Biochemist: The target is Turripeptide Lol9.1, from Conoidea, and the binder is an antibody Fv. Residues are numbered straight along each chain as shown.
Target: MKVYCLLLVLLVGLVSQAHGKPTKRCLSVCSAEYEPVCGSDGKTYANKCHLMTEACWSPTSITLVHEGKC
Starting design: VH: QVQLVQSGAEVKKPGASVKVSCRASGYTFTDHNISWVRQAPGQGLEWMGWINPRYGRGDYSQKLQGRVTMTTDTSTNTVYMELRTLQSDDTAVYYCARDFIPRVGENYKFYPWVWGQGTTVTVSS VL: DVVMTQSPLSLPVTLGQPASISCRSSQSLVDSNGYTSLNWFQQGPGQSPRRLIYKTSKRESGVPDRFSGSGSGTDFTLKISRVEAEDVGVYYCMQATQTPLTFGGGTKVEIK

Structure prediction before any mutation:
């Protein structure tokens, strides 16, 4: 059984049923300072690092729209 | 009261696999990563990796890459850690821990690291 | 990987006396925003670890004020102003500035 076929469901994207895509490594750790930013998904993030980390985990693109809350 | 409750002790032979569960309660399960940390007898703490329950994705330490898989079940707020191809030096207490502030939303707040009670895994012939 | 080095490895202390634990990182723990994510954990005998200090010097809720953290860059200190019997156990520093998250080797505090 191929590990990457099995991992399709699990490590990346929508997986609790696995998927064949190689996993992105989202090992970023952010500070806890509150400097909010607005993401292209319409959500407010606690700071730019949190947005970038969520963008790394997310199967869909999330980019910074502007500083400050949405 | 945030709680992480882990499955019971396991005894395994070399070459087998173990799957430890960690059930979370008292917070929004998908807002925090769950880290796994292990501690061999008489040794310090070793971070194994973490899983993001929102996406069901884990990222693992380079040392364990290829042998470890972390999964979630959002209907039961449970994380699973499976370690394959066990060897005697995998004998340890395995902890799950909630480790971060929420990743999304306007309710910014510091949250304490909360640890499960630990699961002893013994690997012996 | 960031190597975290603690000293001393063993710290016998008389009840009511102060204790000081050193933690040094192999590289600066200051991120590009100027913040430092250095944590201290305590593990009592037979217990799970618990976090005492985050962000170098911030106490977790419910942690007595006899615990304090300080430091910057690569050098950090945990102090207990007056050691009580419940403080026995192993203390670990942990950096959360970058992955993999790495712990110090531990300092065993015991009552002599």
């Amino acid at each position: 059984m191929k590990v990457y076929c099995l991992l399709l469901v699990l490590l990346v994207g929508l997986v609790s049923q696995a998927h064949g895509k190689p996993t992105k490594r989202c090992l970023s750790v952010c500070s806890a300072e509150y400097e909010p930013v607005c993401g292209s998904d319409g959500k407010t993030y606690a700071n730019k690092c949190h947005l970038m980390t969520e963008a790394c985990w997310s199967p869909t693109s999330i980019t910074l729209v502007h500083e400050g809350k949405c | 009261q945030v709680q992480l409750v882990q499955s019971g002790a396991e005894v395994k032979k070399p070459g087998a696999s173990v799957k430890v569960s960690c059930r979370a309660s008292g917070y929004t399960f998908t807002d925090h990563n769950i880290s796994w940390v292990r501690q061999a007898p008489g040794q310090g703490l070793e971070w194994m990796g973490w899983i993001n329950p929102r996406y069901g994705r884990g990222d693992y330490s380079q040392k364990l890459q290829g042998r470890v898989t972390m999964t979630t079940d959002t209907s039961t707020n449970t994380v699973y850690m499976e370690l394959r191809t066990l060897q005697s030096d995998d004998t340890a207490v395995y902890y799950c821990a909630r480790d971060f502030i929420p990743r999304v939303g306007e309710n910014y707040k510091f949250y304490p690291w909360v640890w499960g009670q630990g699961t002893t895994v013994t690997v012996s012939s | 990987d960031v190597v975290m080095t603690q000293s001393p490895l063993s710290l016998p202390v008389t009840l009511g006396q102060p204790a000081s634990i050193s933690c040094r990182s192999s590289q600066s723990l200051v991120d590009s925003n100027g913040y430092t994510s250095l944590n201290w954990f305590q593990q009592g005998p037979g217990q799970s670890p618990r976090r005492l200090i985050y962000k170098t010097s911030k106490r977790e809720s419910g942690v007595p004020d006899r615990f304090s953290g300080s430091g910057s860059g690569t050098d950090f200190t945990l102090k207990i102003s007056r050691v009580e019997a419940e403080d026995v156990g192993v203390y670990y520093c942990m950096q959360a500035t970058q992955t993999p998250l790495t712990f110090g080797g531990g300092t065993k505090v015991e009552i002599k």
Every ranking and contact we discuss is a structure prediction model's reading of the interface, not a bench measurement. Take the variant with VH Y55H in CDR-H2 plus VH I101V and Y108R in CDR-H3. How does it fare?

Structural biologist: It ranks worse, so the start remains the baseline. There, VH Y55 hydrogen-bonds to the target's E54 and lies against E54, W57, S58 and P59. VH I101 touches the target's A32 and H50, while Y108 hydrogen-bonds to the backbone of A32 and covers Y34 and A46. The variant's pose is too uncertain to say which contacts survive. Histidine is smaller than tyrosine, which may cost cover at 55, but the three mutations can't be separated.

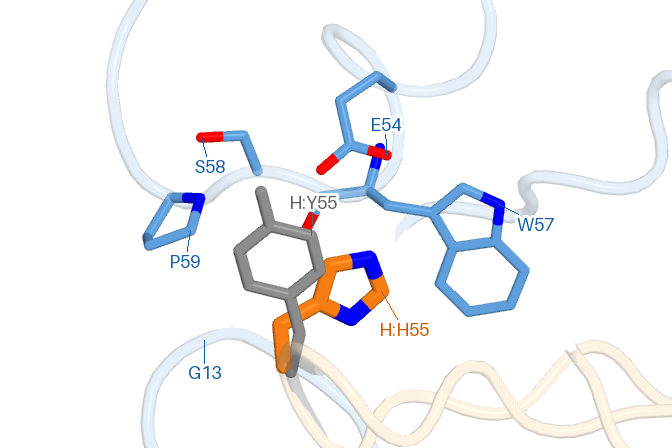
Close-up of VH Y55H laid onto the earlier design's pose, with the old side chain gray, the new one orange and the target's residues, including E54, W57, S58 and P59, blue. Only one of the repeated predictions is pictured each time, with dashes for its possible hydrogen bonds; the discussion ignores those that don't recur across predictions.

Biochemist: Now three in CDR-H2: VH Y55R, R57D and D59I.

Structural biologist: This variant also ranks worse, and the baseline stands. Besides the Y55 contacts, the baseline has VH R57 hydrogen-bonding to the backbone of the target's K24 and W57, although its charge sits uncomfortably near K24. VH D59 rests on R25, C26 and W57 and hydrogen-bonds to the backbone of C26. The model gives no dependable view of the replacements. Isoleucine's side chain can't hydrogen-bond, so losing that link at 59 is one plausible cost.

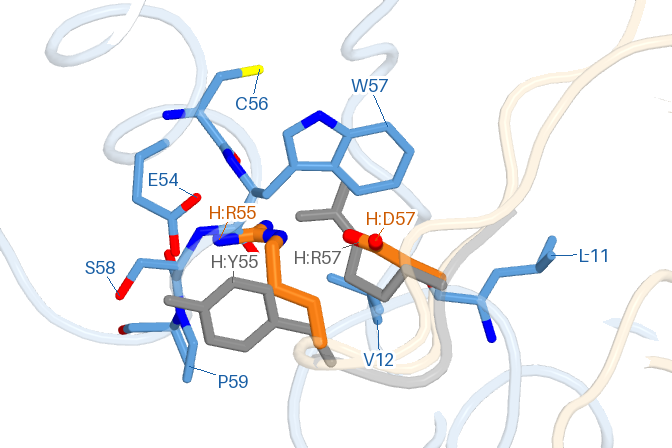
Close-up of VH Y55R and R57D laid onto the earlier design's pose, with the target's E54, C56, W57, S58 and P59 among the residues drawn.

Biochemist: What about VH G56S and R57S in CDR-H2, with VL L101F in CDR-L3?

Structural biologist: Worse again, with no change of baseline. VH G56 has no lasting contact to lose, and VL L101 only grazes the target's V29. R57 is the busy one, with its backbone hydrogen bonds and its packing against W57. Serine is much shorter than arginine, so it probably can't span the same contacts. The variant's own pose is too unsure to confirm that.

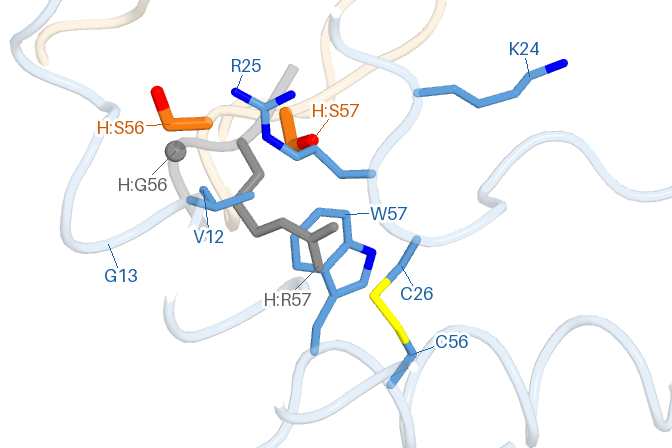
Close-up of VH R57S and G56S, with the target's K24, R25, C26, C56 and W57 among the residues drawn.

Biochemist: Next, VH Y55V and G58D in CDR-H2, together with F110Y in CDR-H3.

Structural biologist: The variant ranks worse, and the baseline is kept. VH G58 merely brushes the target's W57, and F110 packs against A32. The largest set of contacts at stake is Y55's, around E54 and W57. Valine has neither a ring nor a hydrogen-bonding group in its side chain, which may explain part of the drop. No reliable new contacts can be read.

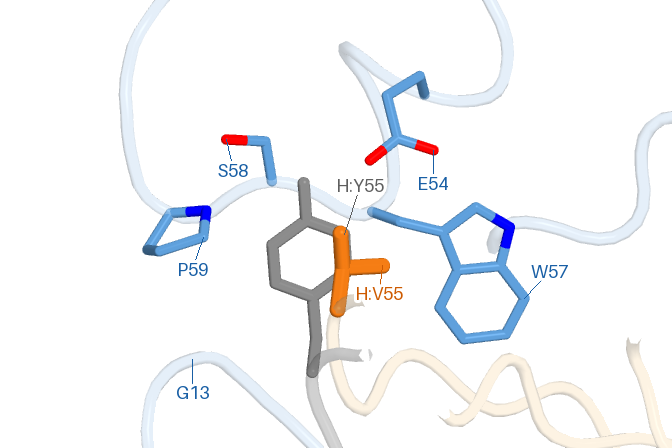
Close-up of VH Y55V laid onto the earlier design's pose, with the target's E54, W57, S58 and P59 among the residues drawn.

Biochemist: Try larger side chains on both chains: VH G56Y in CDR-H2 and VL Y35W in CDR-L1.

Structural biologist: That ranks worse too, leaving the baseline alone. VH G56 makes no steady contact, whereas VL Y35 packs on the target's S31 and E33 and hydrogen-bonds to E35. Both mutations add bulk, so crowding is possible, but the model's placement is too vague to show it or to assign the blame.

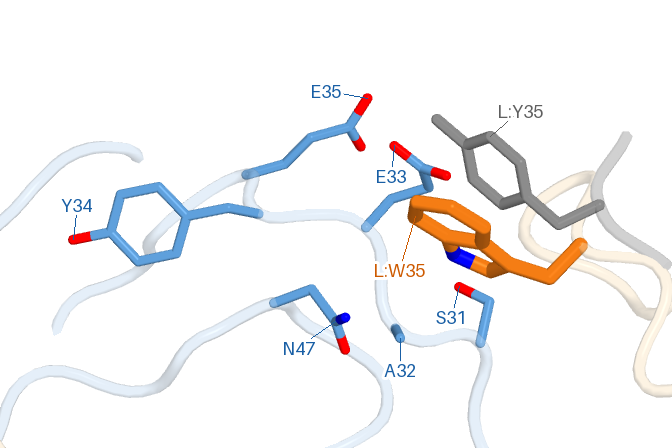
Close-up of VL Y35W laid onto the earlier design's pose, with the target's S31, A32, E33, Y34, E35 and N47 drawn.

Biochemist: Consider VH E106T in CDR-H3 with VL T99L and P100D in CDR-L3.

Structural biologist: This one ranks better and becomes the baseline. VL T99 hydrogen-bonds to the backbone of the target's L27 and packs on L27 and V29; L99 gives up that bond and packs on R25 and L27. VL P100 has no steady contact, but D100 forms a predicted salt bridge with R25. VH E106 only skims Y34, T44 and K69, and T106 touches nothing lasting. The whole pose shifts, costing VH D59's packing on W57, VH I101's on A32 and VL Y35's on E33. Opposite charges at D100 and R25 likely help, though the gain belongs to the set.

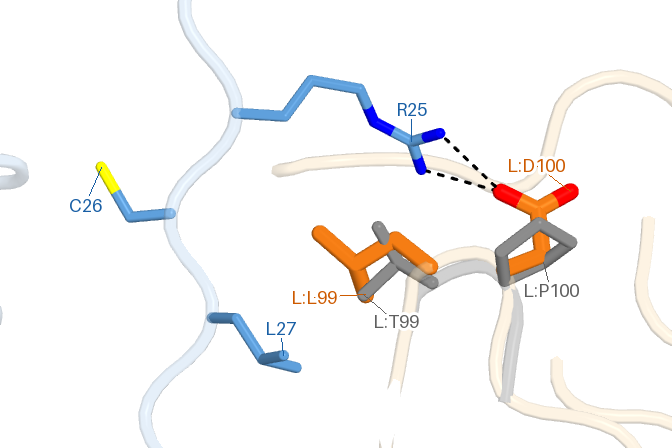
Close-up of VL T99L and P100D, the old binder laid onto the new pose, with the target's R25, C26 and L27 drawn.

Biochemist: On that baseline, VH N52Q and D59N in CDR-H2 and V104L in CDR-H3?

Structural biologist: The variant ranks worse and isn't carried forward. In the new baseline, VH D59 packs on the target's R25 and forms a salt bridge with it. N52 lies against W57, and V104 sits against K43, Y45 and E54. Asparagine is neutral, so it can't keep the charge pairing with R25, a likely part of the loss. The pose itself is too doubtful to show more.

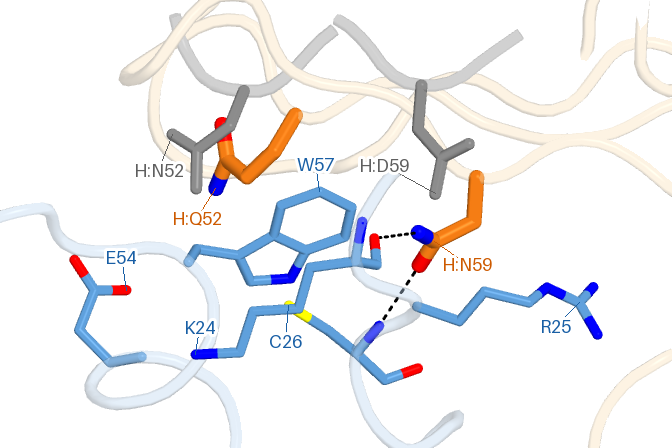
Close-up of VH D59N and N52Q, with the target's K24, R25, C26, E54 and W57 drawn.

Biochemist: Then VH Y55T in CDR-H2, with G105F and Y108F in CDR-H3.

Structural biologist: Far worse, so the baseline holds. VH Y55 still has its full set of contacts around the target's E54 and W57. Y108 now hydrogen-bonds to the backbone of S31 and packs on A32, Y34, A46 and H50, while G105 just brushes T44. Phenylalanine lacks tyrosine's hydroxyl, so the bond to S31 can't persist, which may matter here. What replaces these contacts is unclear.

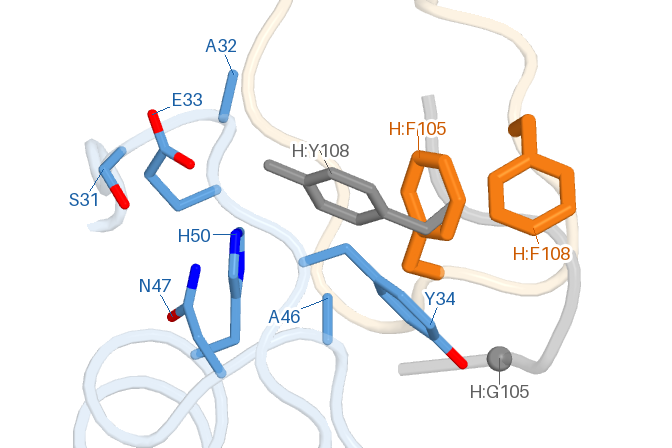
Close-up of VH Y108F and G105F laid onto the earlier design's pose, with the target's S31, A32, Y34, A46 and H50 among the residues drawn.

Biochemist: Suppose VH Y55T and Y108F come instead with VL T97V in CDR-L3.

Structural biologist: The result is again far worse, and the baseline stays. VL T97 only skims the target's L27, so it has little to lose. This variant falls heavily without G105F, so that mutation isn't needed for a large drop. The shared loss of two tyrosines is the likelier cause, but nothing here separates Y55T from Y108F, and no firm pose helps.

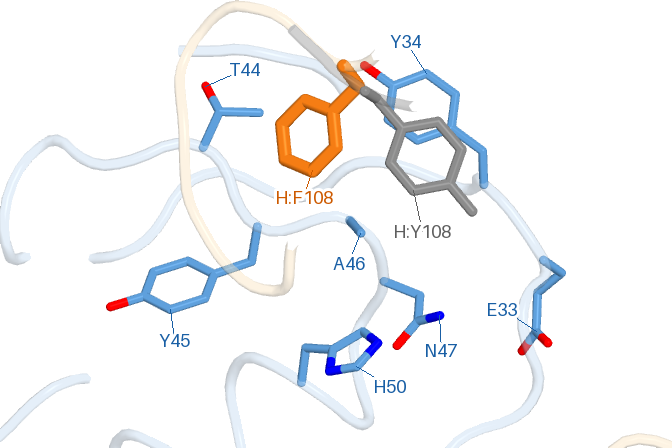
Close-up of VH Y108F, with the target's E33, Y34, T44, Y45, A46, N47 and H50 drawn.

Biochemist: And VH Y55R in CDR-H2, F110I in CDR-H3 and VL L101I in CDR-L3?

Structural biologist: It ranks far worse, and the baseline is unchanged. VH F110 packs on the target's A32, and VL L101 barely meets L27. Arginine at 55 could in principle attract the negative E54, but it has no aromatic ring to cover W57 and P59 as tyrosine does. That may be the weakness, although F110I also removes a ring and the new contacts can't be trusted.

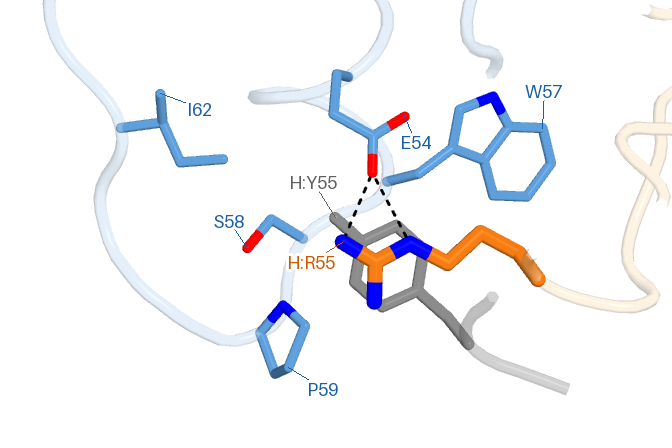
Close-up of VH Y55R, with the target's E54, W57, S58, P59 and I62 drawn.

Biochemist: Move to VH R103G and G105P in CDR-H3, with VL Q98M in CDR-L3.

Structural biologist: It ranks about the same, so the baseline is retained. VH R103 forms a salt bridge with the target's E54, and G103 only grazes Y45 and E54. P105 loses G105's faint touch on T44, M98 skims L27 just as Q98 does, and VL Y35 no longer packs on S31. The R103 salt bridge may be dispensable because VH R54 and Y55 also engage E54.

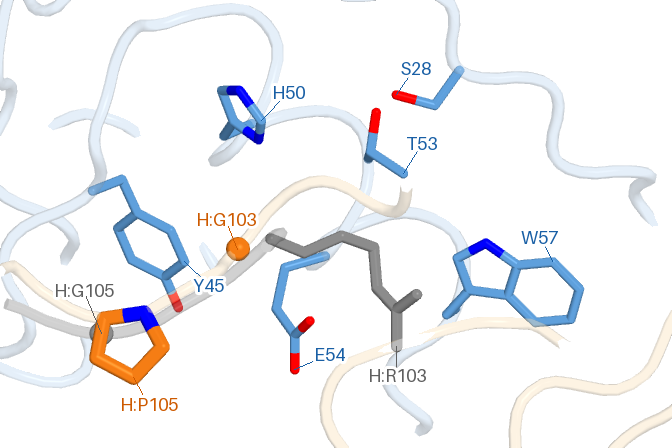
Close-up of VH R103G and G105P, with the target's S28, Y45, H50, T53, E54 and W57 drawn.

Biochemist: How about VH Y55W in CDR-H2, R103F in CDR-H3 and VL Y35P in CDR-L1?

Structural biologist: The variant ranks worse and is set aside. W55 keeps every listed contact of Y55: the hydrogen bond to the target's E54 and the packing on E54, W57, S58 and P59. F103 trades a salt bridge with E54 for packing on it, and P35 loses VL Y35's hold on S31. VH R57 also drops its hydrogen bonds to the backbone of K24 and C56. Those scattered losses may add up, but the contacts at 55 don't explain the result.

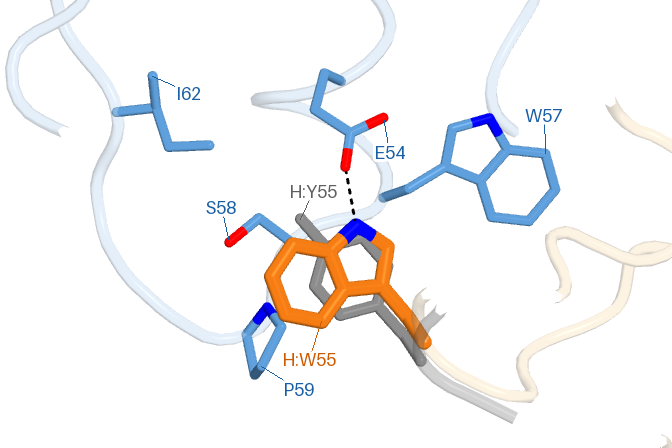
Close-up of VH Y55W, with the target's E54, W57, S58, P59 and I62 drawn.

Biochemist: Next comes VH R54D in CDR-H2 with P102Q and R103V in CDR-H3.

Structural biologist: That is far worse, and the baseline stands. Both arginines form salt bridges with the target's E54, though R54 also sits close to the like-charged K43. P102 only touches H50 lightly. Aspartate at 54 puts a negative charge where E54 is already negative, so repulsion is a reasonable suspect. The variant's contacts are too uncertain to test that.

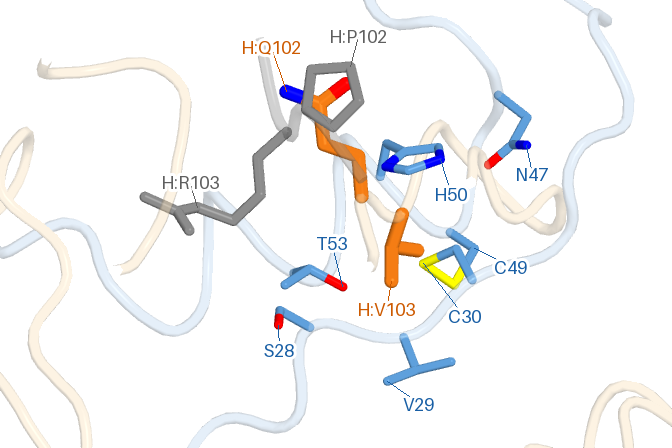
Close-up of VH R103V and P102Q laid onto the earlier design's pose, with the target's S28, V29, C30, N47, C49, H50 and T53 drawn.

Biochemist: What of VH R57V and D59Q, both in CDR-H2?

Structural biologist: Worse, with the baseline untouched. VH R57 hydrogen-bonds to the backbone of the target's K24, C56 and W57 and packs on W57, while D59 pairs with R25. Both mutations remove a charge, and valine's side chain can't hydrogen-bond at all, so lost polar contacts are the probable trouble. The prediction doesn't settle on a pose that would show what remains.

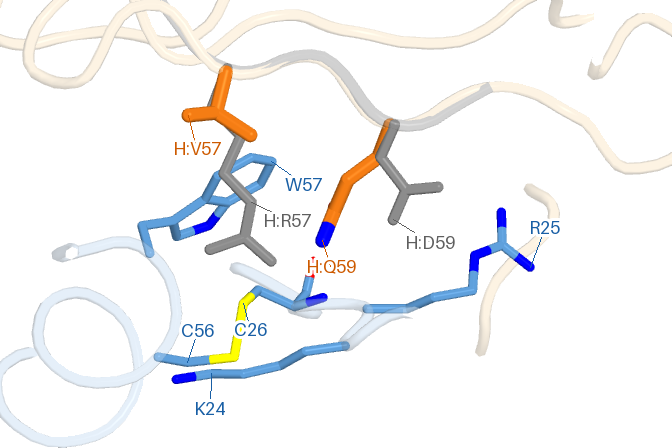
Close-up of VH D59Q and R57V laid onto the earlier design's pose, with the target's K24, R25, C26, C56 and W57 drawn.

Biochemist: Now VH R103H in CDR-H3 and VL S37K in CDR-L1.

Structural biologist: There is no real change in rank, so the baseline remains. H103 swaps the salt bridge with the target's E54 for light touches on T44, Y45 and A46. VL S37 only brushes V29, whereas K37 hydrogen-bonds to its backbone. VL Y35 loses its packing on S31. Gains and losses may roughly cancel.

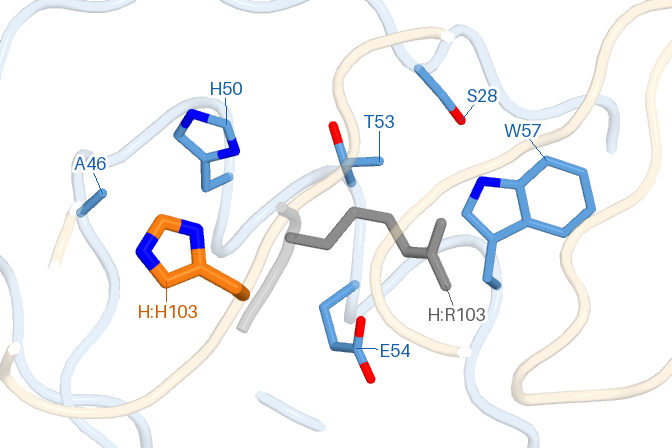
Close-up of VH R103H, with the target's S28, A46, H50, T53, E54 and W57 drawn.

Biochemist: Combine VH P102L in CDR-H3 with VL N33F and Y35D in CDR-L1.

Structural biologist: The variant ranks better and is the new baseline. VL N33 barely meets the target's C49, but F33 packs on C49 and M52. VL D35 still packs on S31, as Y35 does. The backbone of VH L102 hydrogen-bonds to H50, where P102 made only a slight touch. Elsewhere, VH Y108 gains a hydrogen bond to N47 but loses packing on A32, F110 packs on S31, and VL K55 hydrogen-bonds to the backbone of S31. Phenylalanine's greasy surface probably suits M52, though no mutation is isolated.

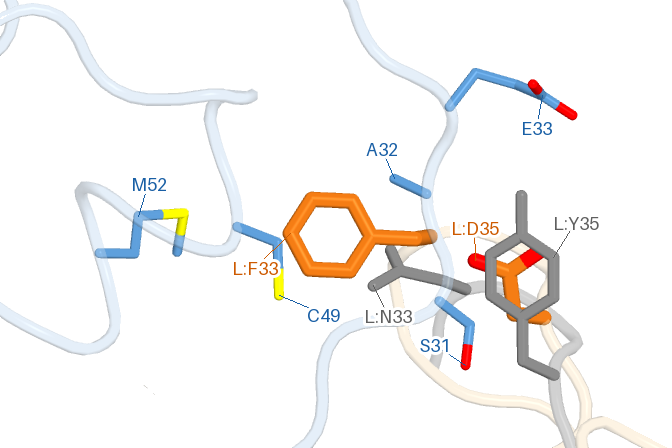
Close-up of VL Y35D and N33F, with the target's S31, A32, E33, C49 and M52 drawn.

Biochemist: On this baseline, VH R103Q in CDR-H3 and VL S37F in CDR-L1?

Structural biologist: It ranks better and replaces the baseline. VH R103 now only grazes the target's E54, while Q103 packs on A46 and H50 and makes a backbone hydrogen bond to H50. VL S37 barely reaches V29; F37 packs on V29, C30 and S31. VH R54 adds packing on E54, and V104 on K43 and Y45. In exchange, the hydrogen bonds from VH L102 to H50 and from Y108 to N47 disappear, as does VL D35's packing on S31. The larger, nonpolar F37 likely covers V29 better, but the two mutations share the credit.

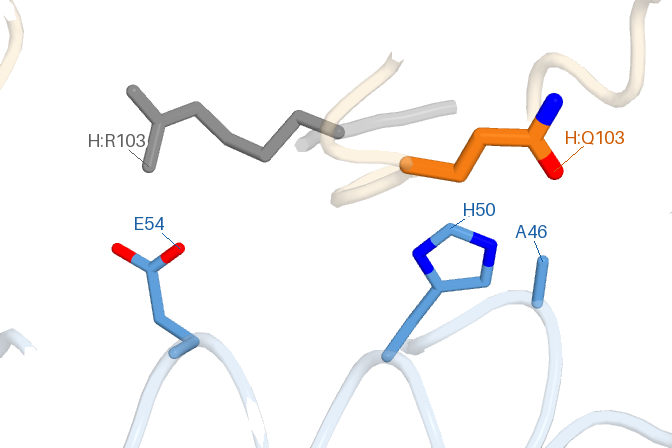
Close-up of VH R103Q, with the target's A46, H50 and E54 drawn.

Biochemist: Which design ends up as the overall best?

Structural biologist: That last variant does. It ranks far better than the start, with moderate confidence in its predicted interface.
Best design: VH: QVQLVQSGAEVKKPGASVKVSCRASGYTFTDHNISWVRQAPGQGLEWMGWINPRYGRGDYSQKLQGRVTMTTDTSTNTVYMELRTLQSDDTAVYYCARDFILQVGTNYKFYPWVWGQGTTVTVSS VL: DVVMTQSPLSLPVTLGQPASISCRSSQSLVDSFGDTFLNWFQQGPGQSPRRLIYKTSKRESGVPDRFSGSGSGTDFTLKISRVEAEDVGVYYCMQATQLDLTFGGGTKVEIK

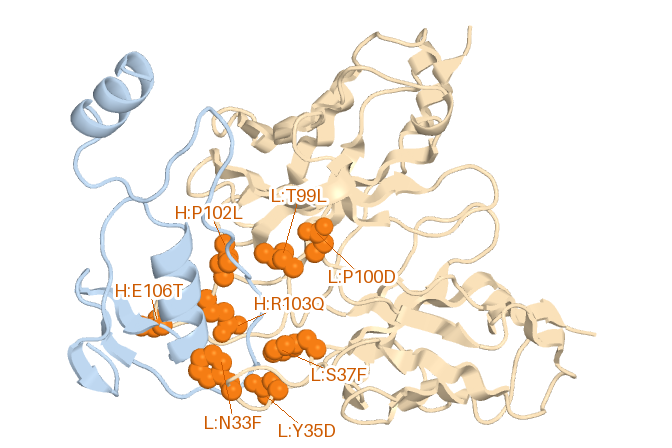
The whole final complex, with the target pale blue, the binder pale orange and the side chains that differ from the start shown as orange spheres.

Biochemist: So what does this target want from a binder?

Structural biologist: The predictions favor a CDR-H2 that grips the target's E54, W57 and R25. Tyrosine at VH 55 is the safest choice: histidine, arginine, valine, threonine and tryptophan all appear only in variants that rank lower, even though tryptophan keeps the contacts. VH 57 favors a long side chain that can hydrogen-bond, as arginine does, and VH 59 favors aspartate, facing R25. VH 54 favors a positive charge opposite E54, on the evidence of one mixed variant.

In CDR-H3, keep tyrosine at VH 108, since arginine and phenylalanine appear only in losing sets. VH 103 is more forgiving: glycine and histidine sit in variants that hold level, and glutamine in one that gains, though phenylalanine and valine sit in losing ones. On the light chain, the gains come with leucine at VL 99, an acid at VL 100 near R25, and phenylalanine at VL 33 and 37 against C49 and V29.

Avoid shrinking VH Y55, stripping the charge from VH R57 or D59, or setting an acid against E54. Most of these mutations are tested in groups, so each lesson is a lean, not a proof, and whether any of these designs really binds is unknown.